Tuning a nanobody against a Bacteroidota HEPN AbiU2-like domain-containing protein

The target, a HEPN AbiU2-like sequence: MNSFNNMNESMIFQIARFISIYDIYKNLICSNLGEKYTINKDFSKENMLILFLSSMYSLFDDQKNAQSIKKITFKNIENEKLRKEIIGNWSEIEESIKKIRHNIGFHTSKKVEGQKSATSEFNKIGQKPFELTIKLINLYFKYLKNKDNHI

The starting nanobody: DVQLVESGGGLVQPGGSLRLSCAYSGSTFGIGNVDWYRQAPGKERELVAGIKLRFLALADSTNYADSVKGRFTISRDSAKNTVYLQMNSLKPEDTAVYYCNAQQAGLLGYIEYWGQGTQVTVSS

This is the structural model for those sequences.
């Protein structure tokens, strides 16, 4: 049996990194009127969206990520319940996230067609990626609250 | 859905102080910033001060219009879901309706919310 403390902390570190990427994306999307900036904000928004979706996908990619949320279980019952809910929610959006990532921002000859396709996929899944982010944040803080426990 | 409620406006003499409050409630996850705007009669609505709400251990960041810098302070109490605008050394030119504004992040953009406004009048 693997050491759950070491493996869980690696997965939790990945969730923390995802949360920080979401925080940057959130603050970039929410503009402060009157702020000056020296970088093209629309280009930055597209890059941060790709990074956000790629980091979300990476959390669940059990082919390339040995510490993915699909592979690492928790001894704590409430954390394990939340983990299973997160995996279930991911299964509902996984294909749409793949399509959105593929179609956003980097295909200059097909940018308009890709944007329409990505918008259609966002309409299908609505706020589910946002709701999943909330659950990932909840898991992160539940783990920190209980990390000194021997559960 | 997010609801914003301003309070703390009123009549004050030049050089006086007021503290405005903006309480936000409802589905508040993903609010990225809360800003104070003001609009004097016959003028366009203008940004007064803003606060970016950071997640994890990151410190909130603030910005101010040049006309209020050094006199006004924006802050928040996350336990109360409230943003404050402390207004000191008030001038007649600060007379306006003050509006709270919040922007809530989605995946493609944001949803914007406005409060009803609170009147601030600076006169002798």
């Amino acid at each position: 049996m693997n050491s759950f403390n070491n493996m869980n902390e690696s997965m939790i570190f990945q969730i923390a990194r995802f949360i920080s990427i979401y925080d940057i994306y959130k603050n970039l999307i929410c503009s402060n009127l009157g702020e000056k900036y020296t970088i093209n904000k629309d280009f930055s928004k597209e890059n941060m969206l790709i990074l956000f979706l790629s980091s979300m996908y990476s959390l669940f990619d059990d082919q390339k990520n040995a510490q993915s949320i699909k592979k690492i279980t928790f001894k704590n019952i409430e954390n394990e319940k939340l983990r299973k809910e997160i995996i279930g929610n991911w299964s509902e959006i996984e294909e749409s996230i793949k399509k959105i990532r593929h179609n956003i921002g980097f295909h200059t000859s097909k940018k308009v067609e890709g944007q329409k396709s990505a918008t259609s996929e966002f309409n299908k899944i609505g706020q589910k990626p946002f709701e999943l982010t909330i659950k990932l944040i909840n898991l992160y803080f539940k783990y920190l609250k209980n990390k000194d426990n021997h559960i | 859905d997010v609801q914003l409620v301003e309070s703390g406006g009123g009549l004050v003499q030049p050089g006086g102080s007021l503290r405005l409050s903006c309480a936000y409630s409802g589905s508040t996850f993903g609010i990225g910033n809360v800003d104070w705007y003001r609009q004097a009669p016959g003028k366009e609505r203008e940004l007064v001060a803003g606060i970016k709400l950071r997640f994890l251990a990151l410190a909130d960041s603030t910005n101010y219009a040049d006309s209020v810098k050094g006199r006004f302070t924006i802050s928040r109490d996350s336990a109360k879901n409230t943003v404050y605008l402390q207004m000191n050394s008030l001038k007649p030119e600060d007379t306006a309706v003050y509006y709270c504004n919040a922007q809530q992040a989605g995946l493609l953009g944001y949803i914007e919310y406005w409060g009803q406004g609170t009147q601030v009048t600076v006169s002798s």

The site was mostly helical. The nanobody's CDR1 and CDR2 loops covered a hydrophobic patch around target Ile19, Tyr22 and Ile137, while CDR3 lay across target Cys30 and Phe122. Binder Lys52 and Arg54 formed salt bridges with target Glu35 and Asp23, respectively. Numbering is sequential along each chain, and every swap was in the binder. All structures and binding effects were computed, not measured, so they may be mistaken.

Gly32 to Phe, Leu53 to Gly and Gly109 to Ile were together predicted to harm binding relative to the start. Both original glycines had grazed the target, and Leu53's backbone had hydrogen bonded to target Lys26. No reliable pose emerged, so crowding where the glycines had been was only a guess.

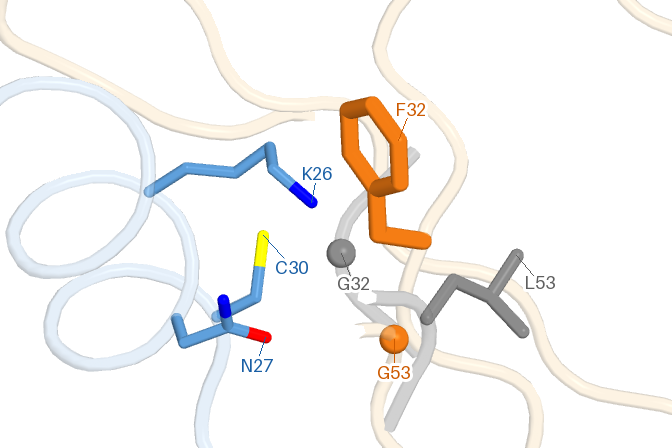
Gly32 to Phe and Leu53 to Gly overlaid on the earlier pose, with old side chains gray, new ones orange, and target Lys26, Asn27 and Cys30 blue. Dashes in these pictures mark polar contacts in a single prediction; the description keeps to bonds found in a majority of the models.

Gly32 to Phe, Phe55 to Tyr and Leu107 to Tyr probably loosened binding, going by the prediction. Binder Phe55 had rested against target Ile19 and Ile137, and Leu107 against target Phe52 and Phe122. Hydroxyls may suit such oily surroundings poorly, but the new pose was too uncertain to tell.

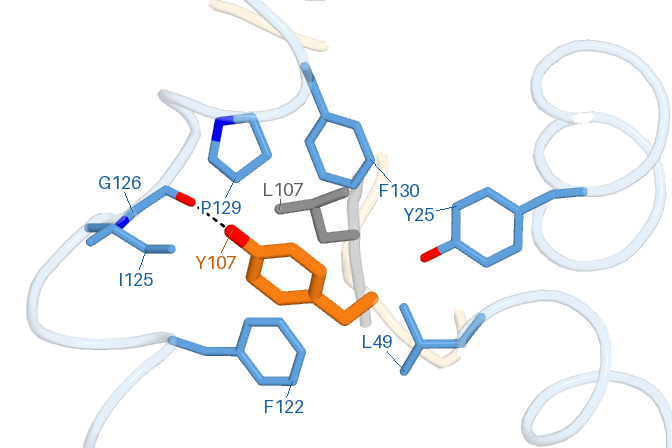
Leu107 to Tyr near target Tyr25, Phe122 and Phe130.

Leu53 to Tyr and Leu56 to Phe, placed in the starting design, seemed unfavorable to modelled binding. Leu56 in CDR2 had packed against target Ile19 and Tyr140, where a rigid ring might fit less easily. There was no dependable pose to check that against.

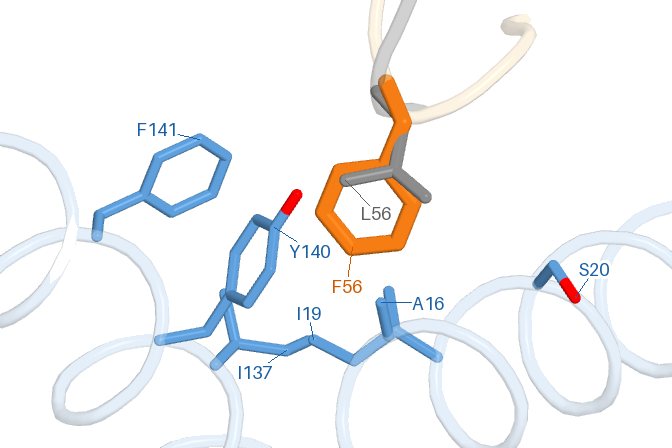
Leu56 to Phe overlaid on the earlier pose, near target Ile19, Tyr140 and Phe141.

Leu53 to Ser with Leu56 to Gln was expected to be detrimental to binding compared with the start. This design could not be placed confidently either. Since aromatic and polar pairs both lost, leucine's shape and hydrophobicity may have mattered in at least one position.

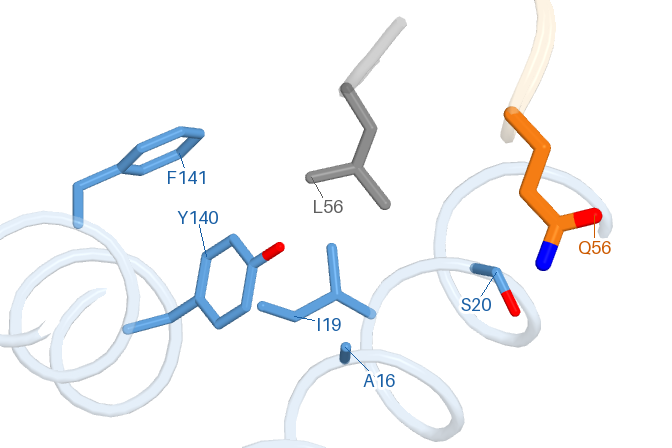
Leu56 to Gln overlaid on the earlier pose, near target Ala16, Ile19 and Tyr140.

Phe55 to Asn and Ala105 to Tyr left the nanobody with weaker predicted binding, so the start remained the current lead. The swaps removed a ring from the hydrophobic patch and added one where CDR3 met target Lys26. Without a trustworthy pose, the cause stayed open.

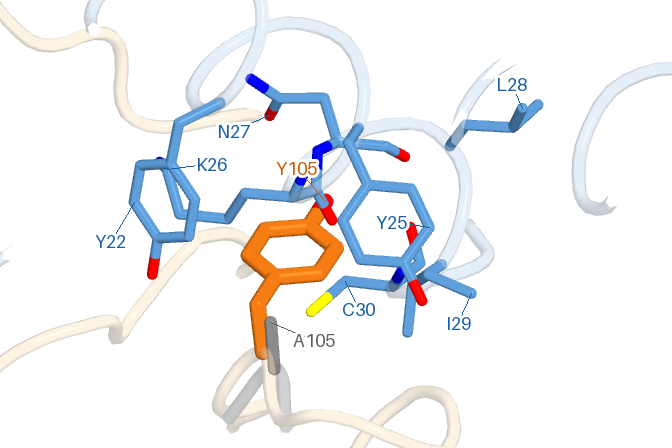
Ala105 to Tyr overlaid on the earlier pose, near target Tyr25, Lys26 and Ile29.

Phe29 to Tyr and Gln103 to Lys appeared strongly favorable to computed binding, and both were kept. Tyr29 in CDR1 retained target Ile134 and Ile137 but gave up packing against Tyr22 and Phe130. Lys103 in CDR3 stayed on target Cys30, losing glutamine's hydrogen bond to the Ser31 backbone. Binder Asp35 gained a hydrogen bond to target Asn32, suggesting a useful shift in seating that could not be credited to either swap alone.

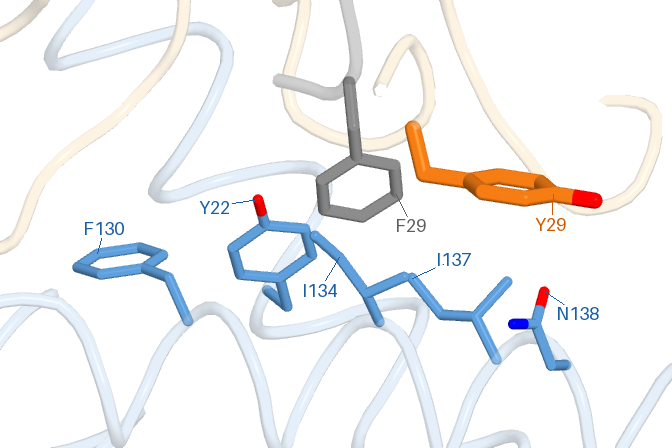
Phe29 to Tyr near target Tyr22, Ile134 and Ile137.

Tyr110 to Pro was predicted to benefit binding relative to the current lead, and was carried forward. Either residue packed against target Cys30. Backbone hydrogen bonds appeared from binder Gly32 to target Asn27 and binder Ala105 to target Gln127, although binder Leu107 lost its bond to target Tyr25. Proline restricts the backbone and may have steadied a suitable CDR3 shape.

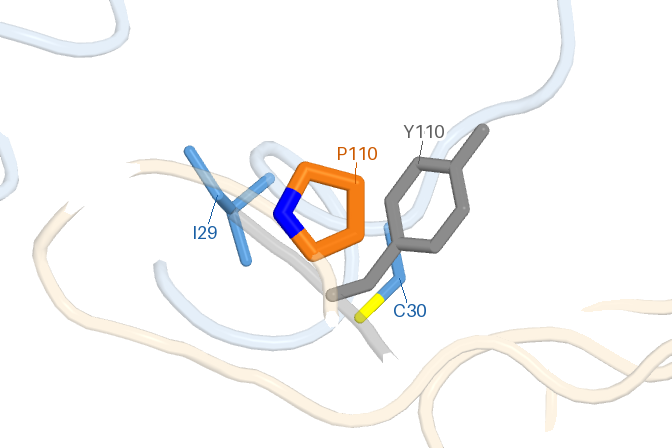
Tyr110 to Pro beside target Ile29 and Cys30.

Gly32 to Trp left the nanobody binding much less tightly in the prediction. Glycine's backbone had bonded to target Asn27, whereas tryptophan yielded no credible pose. This lone swap suggested that CDR1 needed very little bulk there, or a backbone shape that glycine adopts easily.

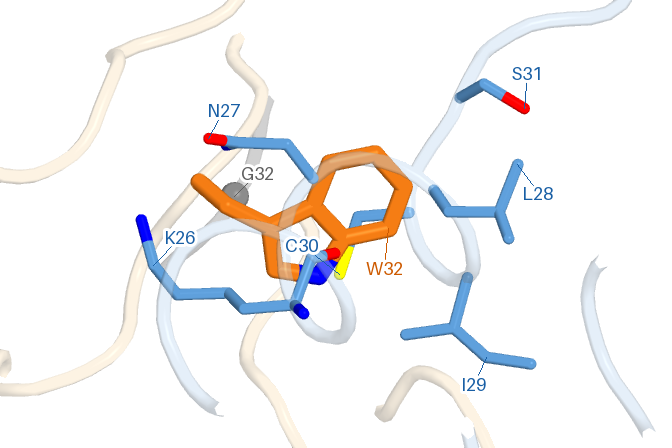
Gly32 to Trp overlaid on the earlier pose, near target Lys26, Asn27 and Cys30.

Ala105 to Met, placed in the current lead, seemed unfavorable to modelled binding. Methionine added target Tyr22, Tyr25 and Ile29 to alanine's packing against Lys26 and Phe130. However, binder Tyr29 and Gly32 lost backbone hydrogen bonds to the target, so the longer side chain may have nudged CDR1 aside.

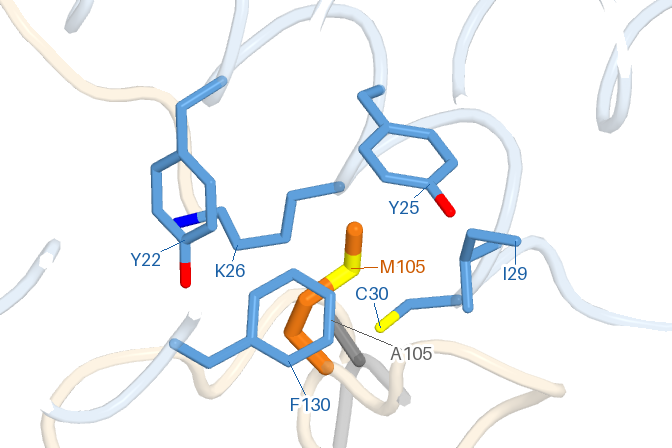
Ala105 to Met among target Tyr22, Tyr25, Lys26 and Phe130.

Gly32 to Asp, Gln104 to Asn and Leu108 to Ile were expected to be very detrimental to binding. Gln104 had only brushed the target, while Leu108 had contacted target Thr119 and Phe122. The new pose was unreliable, though losing Gly32 was again a plausible cause.

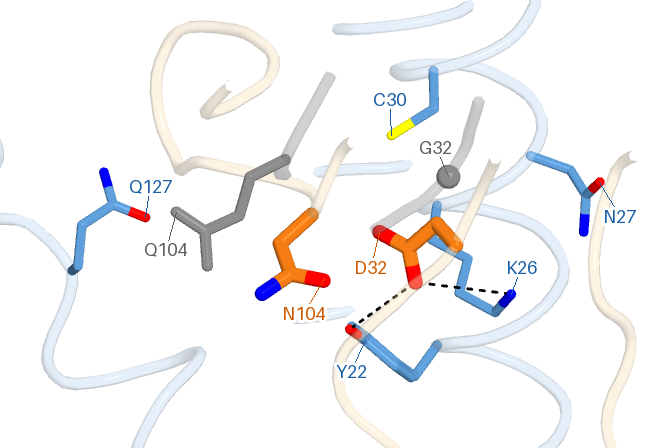
Gly32 to Asp and Gln104 to Asn near target Asn27, Cys30 and Gln127.

Ser27 to Gly and Lys103 to Ile probably weakened binding greatly, as modelled. Position 27 lost its faint touch on target Ile134, while Ile103 still met target Cys30. Binder Tyr29, Ile31 and Gly32 all lost backbone hydrogen bonds, hinting that one or both swaps had unsettled CDR1.

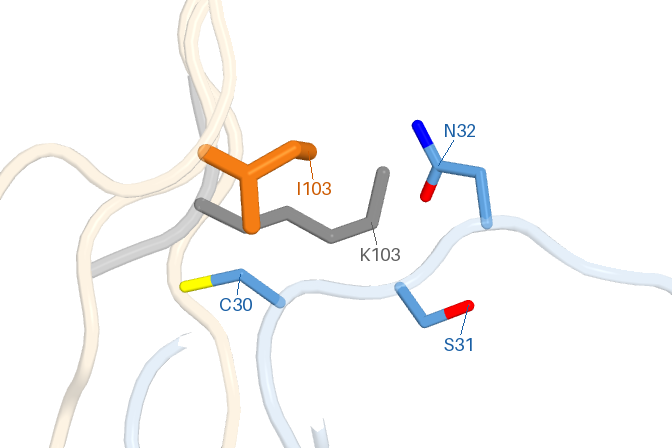
Lys103 to Ile near target Cys30, Ser31 and Asn32.

Phe55 to Ile and Gly106 to Arg looked favorable to predicted binding and joined the current lead. Ile55 kept the ring's packing partners, added target Phe141, and made a backbone hydrogen bond to target Asp23. Arg106 leaned on target Gln127, which glycine had hardly reached. A branched aliphatic side chain may have fitted the hydrophobic patch better, but neither swap was tested alone.

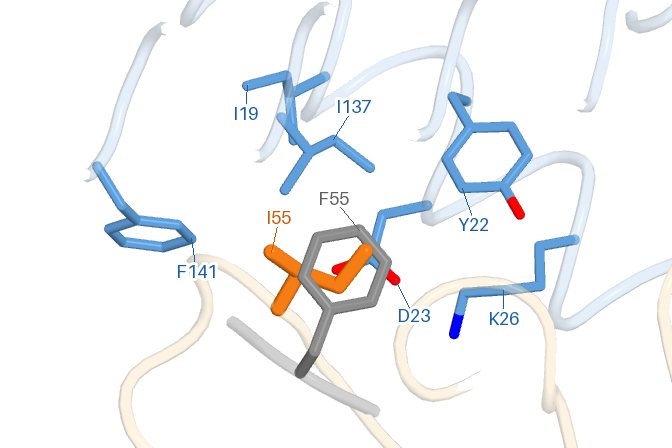
Phe55 to Ile among target Ile19, Asp23, Ile137 and Phe141.

Leu107 to Met was predicted to be roughly neutral for binding, so leucine stayed. Methionine preserved packing against target Phe122 and Phe130 but lacked the backbone bond to target Tyr25. Apparently either hydrophobic side chain served.

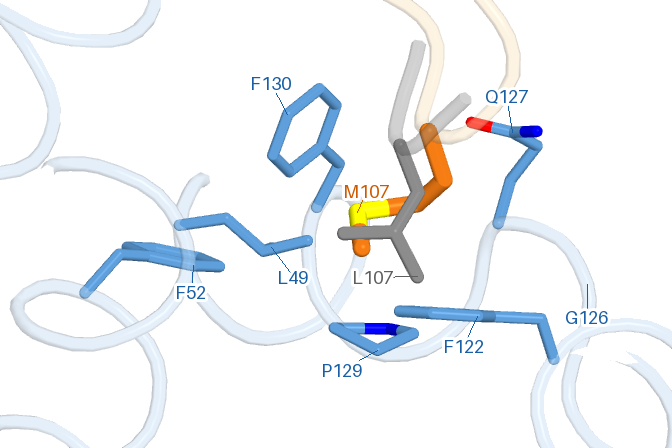
Leu107 to Met near target Phe122, Gln127 and Phe130.

Asn33 to Gln, Gly50 to Arg and Ile55 to Phe left computed binding far weaker. Gln33 lost asparagine's hydrogen bond to target Glu35, Arg50 found no consistent partner, and Phe55 missed target Ile19 and Phe141. Backbone bonds from binder Tyr29 and Ile31 also disappeared. This fitted a preference for Ile55 without proving it.

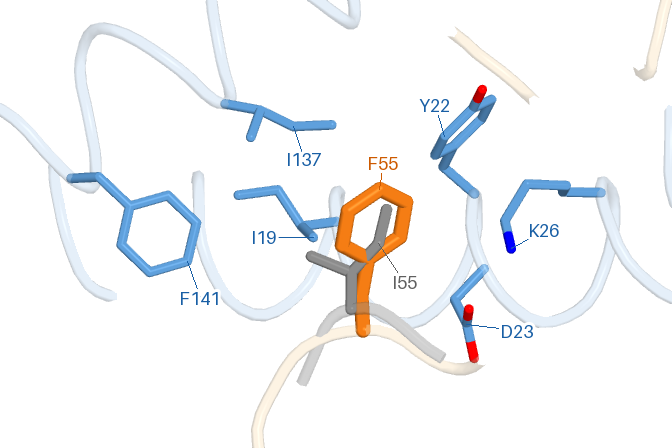
Ile55 to Phe among target Ile19, Tyr22, Ile137 and Phe141.

Leu53 to Lys and Arg54 to Ile seemed unfavorable to binding when modelled in the current lead. Position 53 lost its backbone bonds to target Lys26 and Asn27. Isoleucine could replace neither arginine's salt bridge with target Asp23 nor its hydrogen bond to Asn27, so lost polar anchoring was a reasonable explanation.

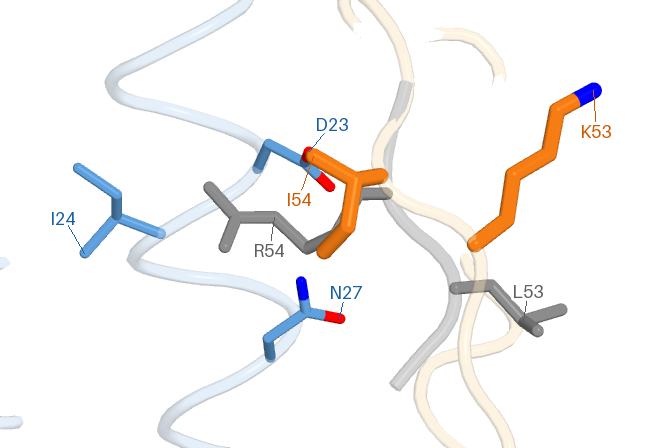
Leu53 to Lys and Arg54 to Ile near target Asp23 and Asn27.

Asn33 to Ala, Ala105 to Pro and Leu107 to Gly were expected to benefit binding relative to the current lead, and all were kept. Ala33 held target Cys30 without the bond to Glu35, and Pro105 added packing against target Tyr25 and Cys30. Gly107 surrendered leucine's packing but kept the backbone bond to target Tyr25, while binder Leu108 reached target Lys45 and Glu46. A rigid proline near a flexible glycine may have let CDR3 settle differently.

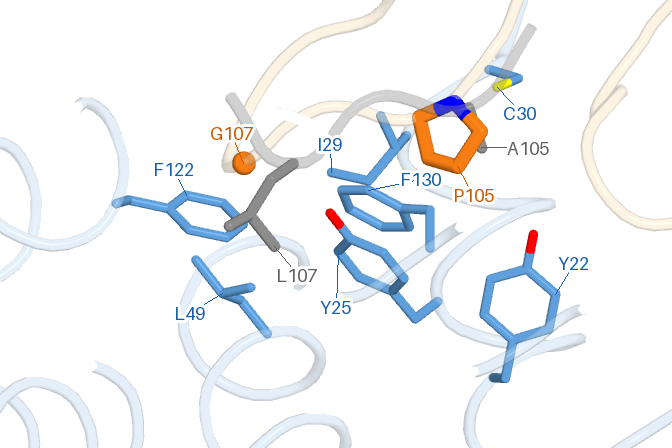
Ala105 to Pro and Leu107 to Gly near target Tyr25, Ile29, Cys30 and Phe130.

That design was the best overall, with a confidently modelled interface and far better predicted binding than the start. It carried Tyr29, Ala33, Ile55, Lys103, Pro105, Arg106, Gly107 and Pro110.

Its sequence: DVQLVESGGGLVQPGGSLRLSCAYSGSTYGIGAVDWYRQAPGKERELVAGIKLRILALADSTNYADSVKGRFTISRDSAKNTVYLQMNSLKPEDTAVYYCNAKQPRGLGPIEYWGQGTQVTVSS

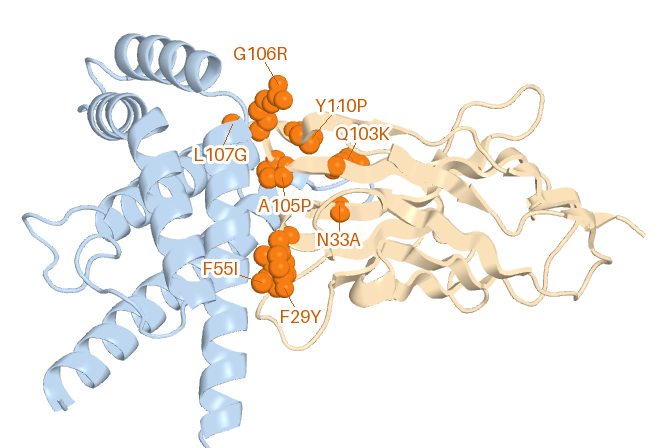
The final complex, with the target pale blue, the binder pale orange and side chains changed from the start as orange spheres.

The predictions favored covering the target's Ile19, Ile137 and Phe141 patch with an aromatic residue at binder position 29 and branched aliphatic ones at 55 and 56. They also favored polar anchors: binder Arg54 against target Asp23, Lys52 against target Glu35, and Asp35 against target Asn32. Around target Ile29 and Cys30, the preferred combination was compact Ala33, Pro105 and Pro110 alongside the long Lys103. Further along CDR3 it was Arg106 on target Gln127, a small Gly107, and a hydrophobic Leu108 reaching target Leu49. Many of these preferences rested on grouped swaps.

The predictions argued against replacing Gly32, putting a large side chain at 105, or stripping CDR2 of its polar contacts. Extra packing did not pay when CDR1 lost its backbone hydrogen bonds to target Tyr22 or Lys26.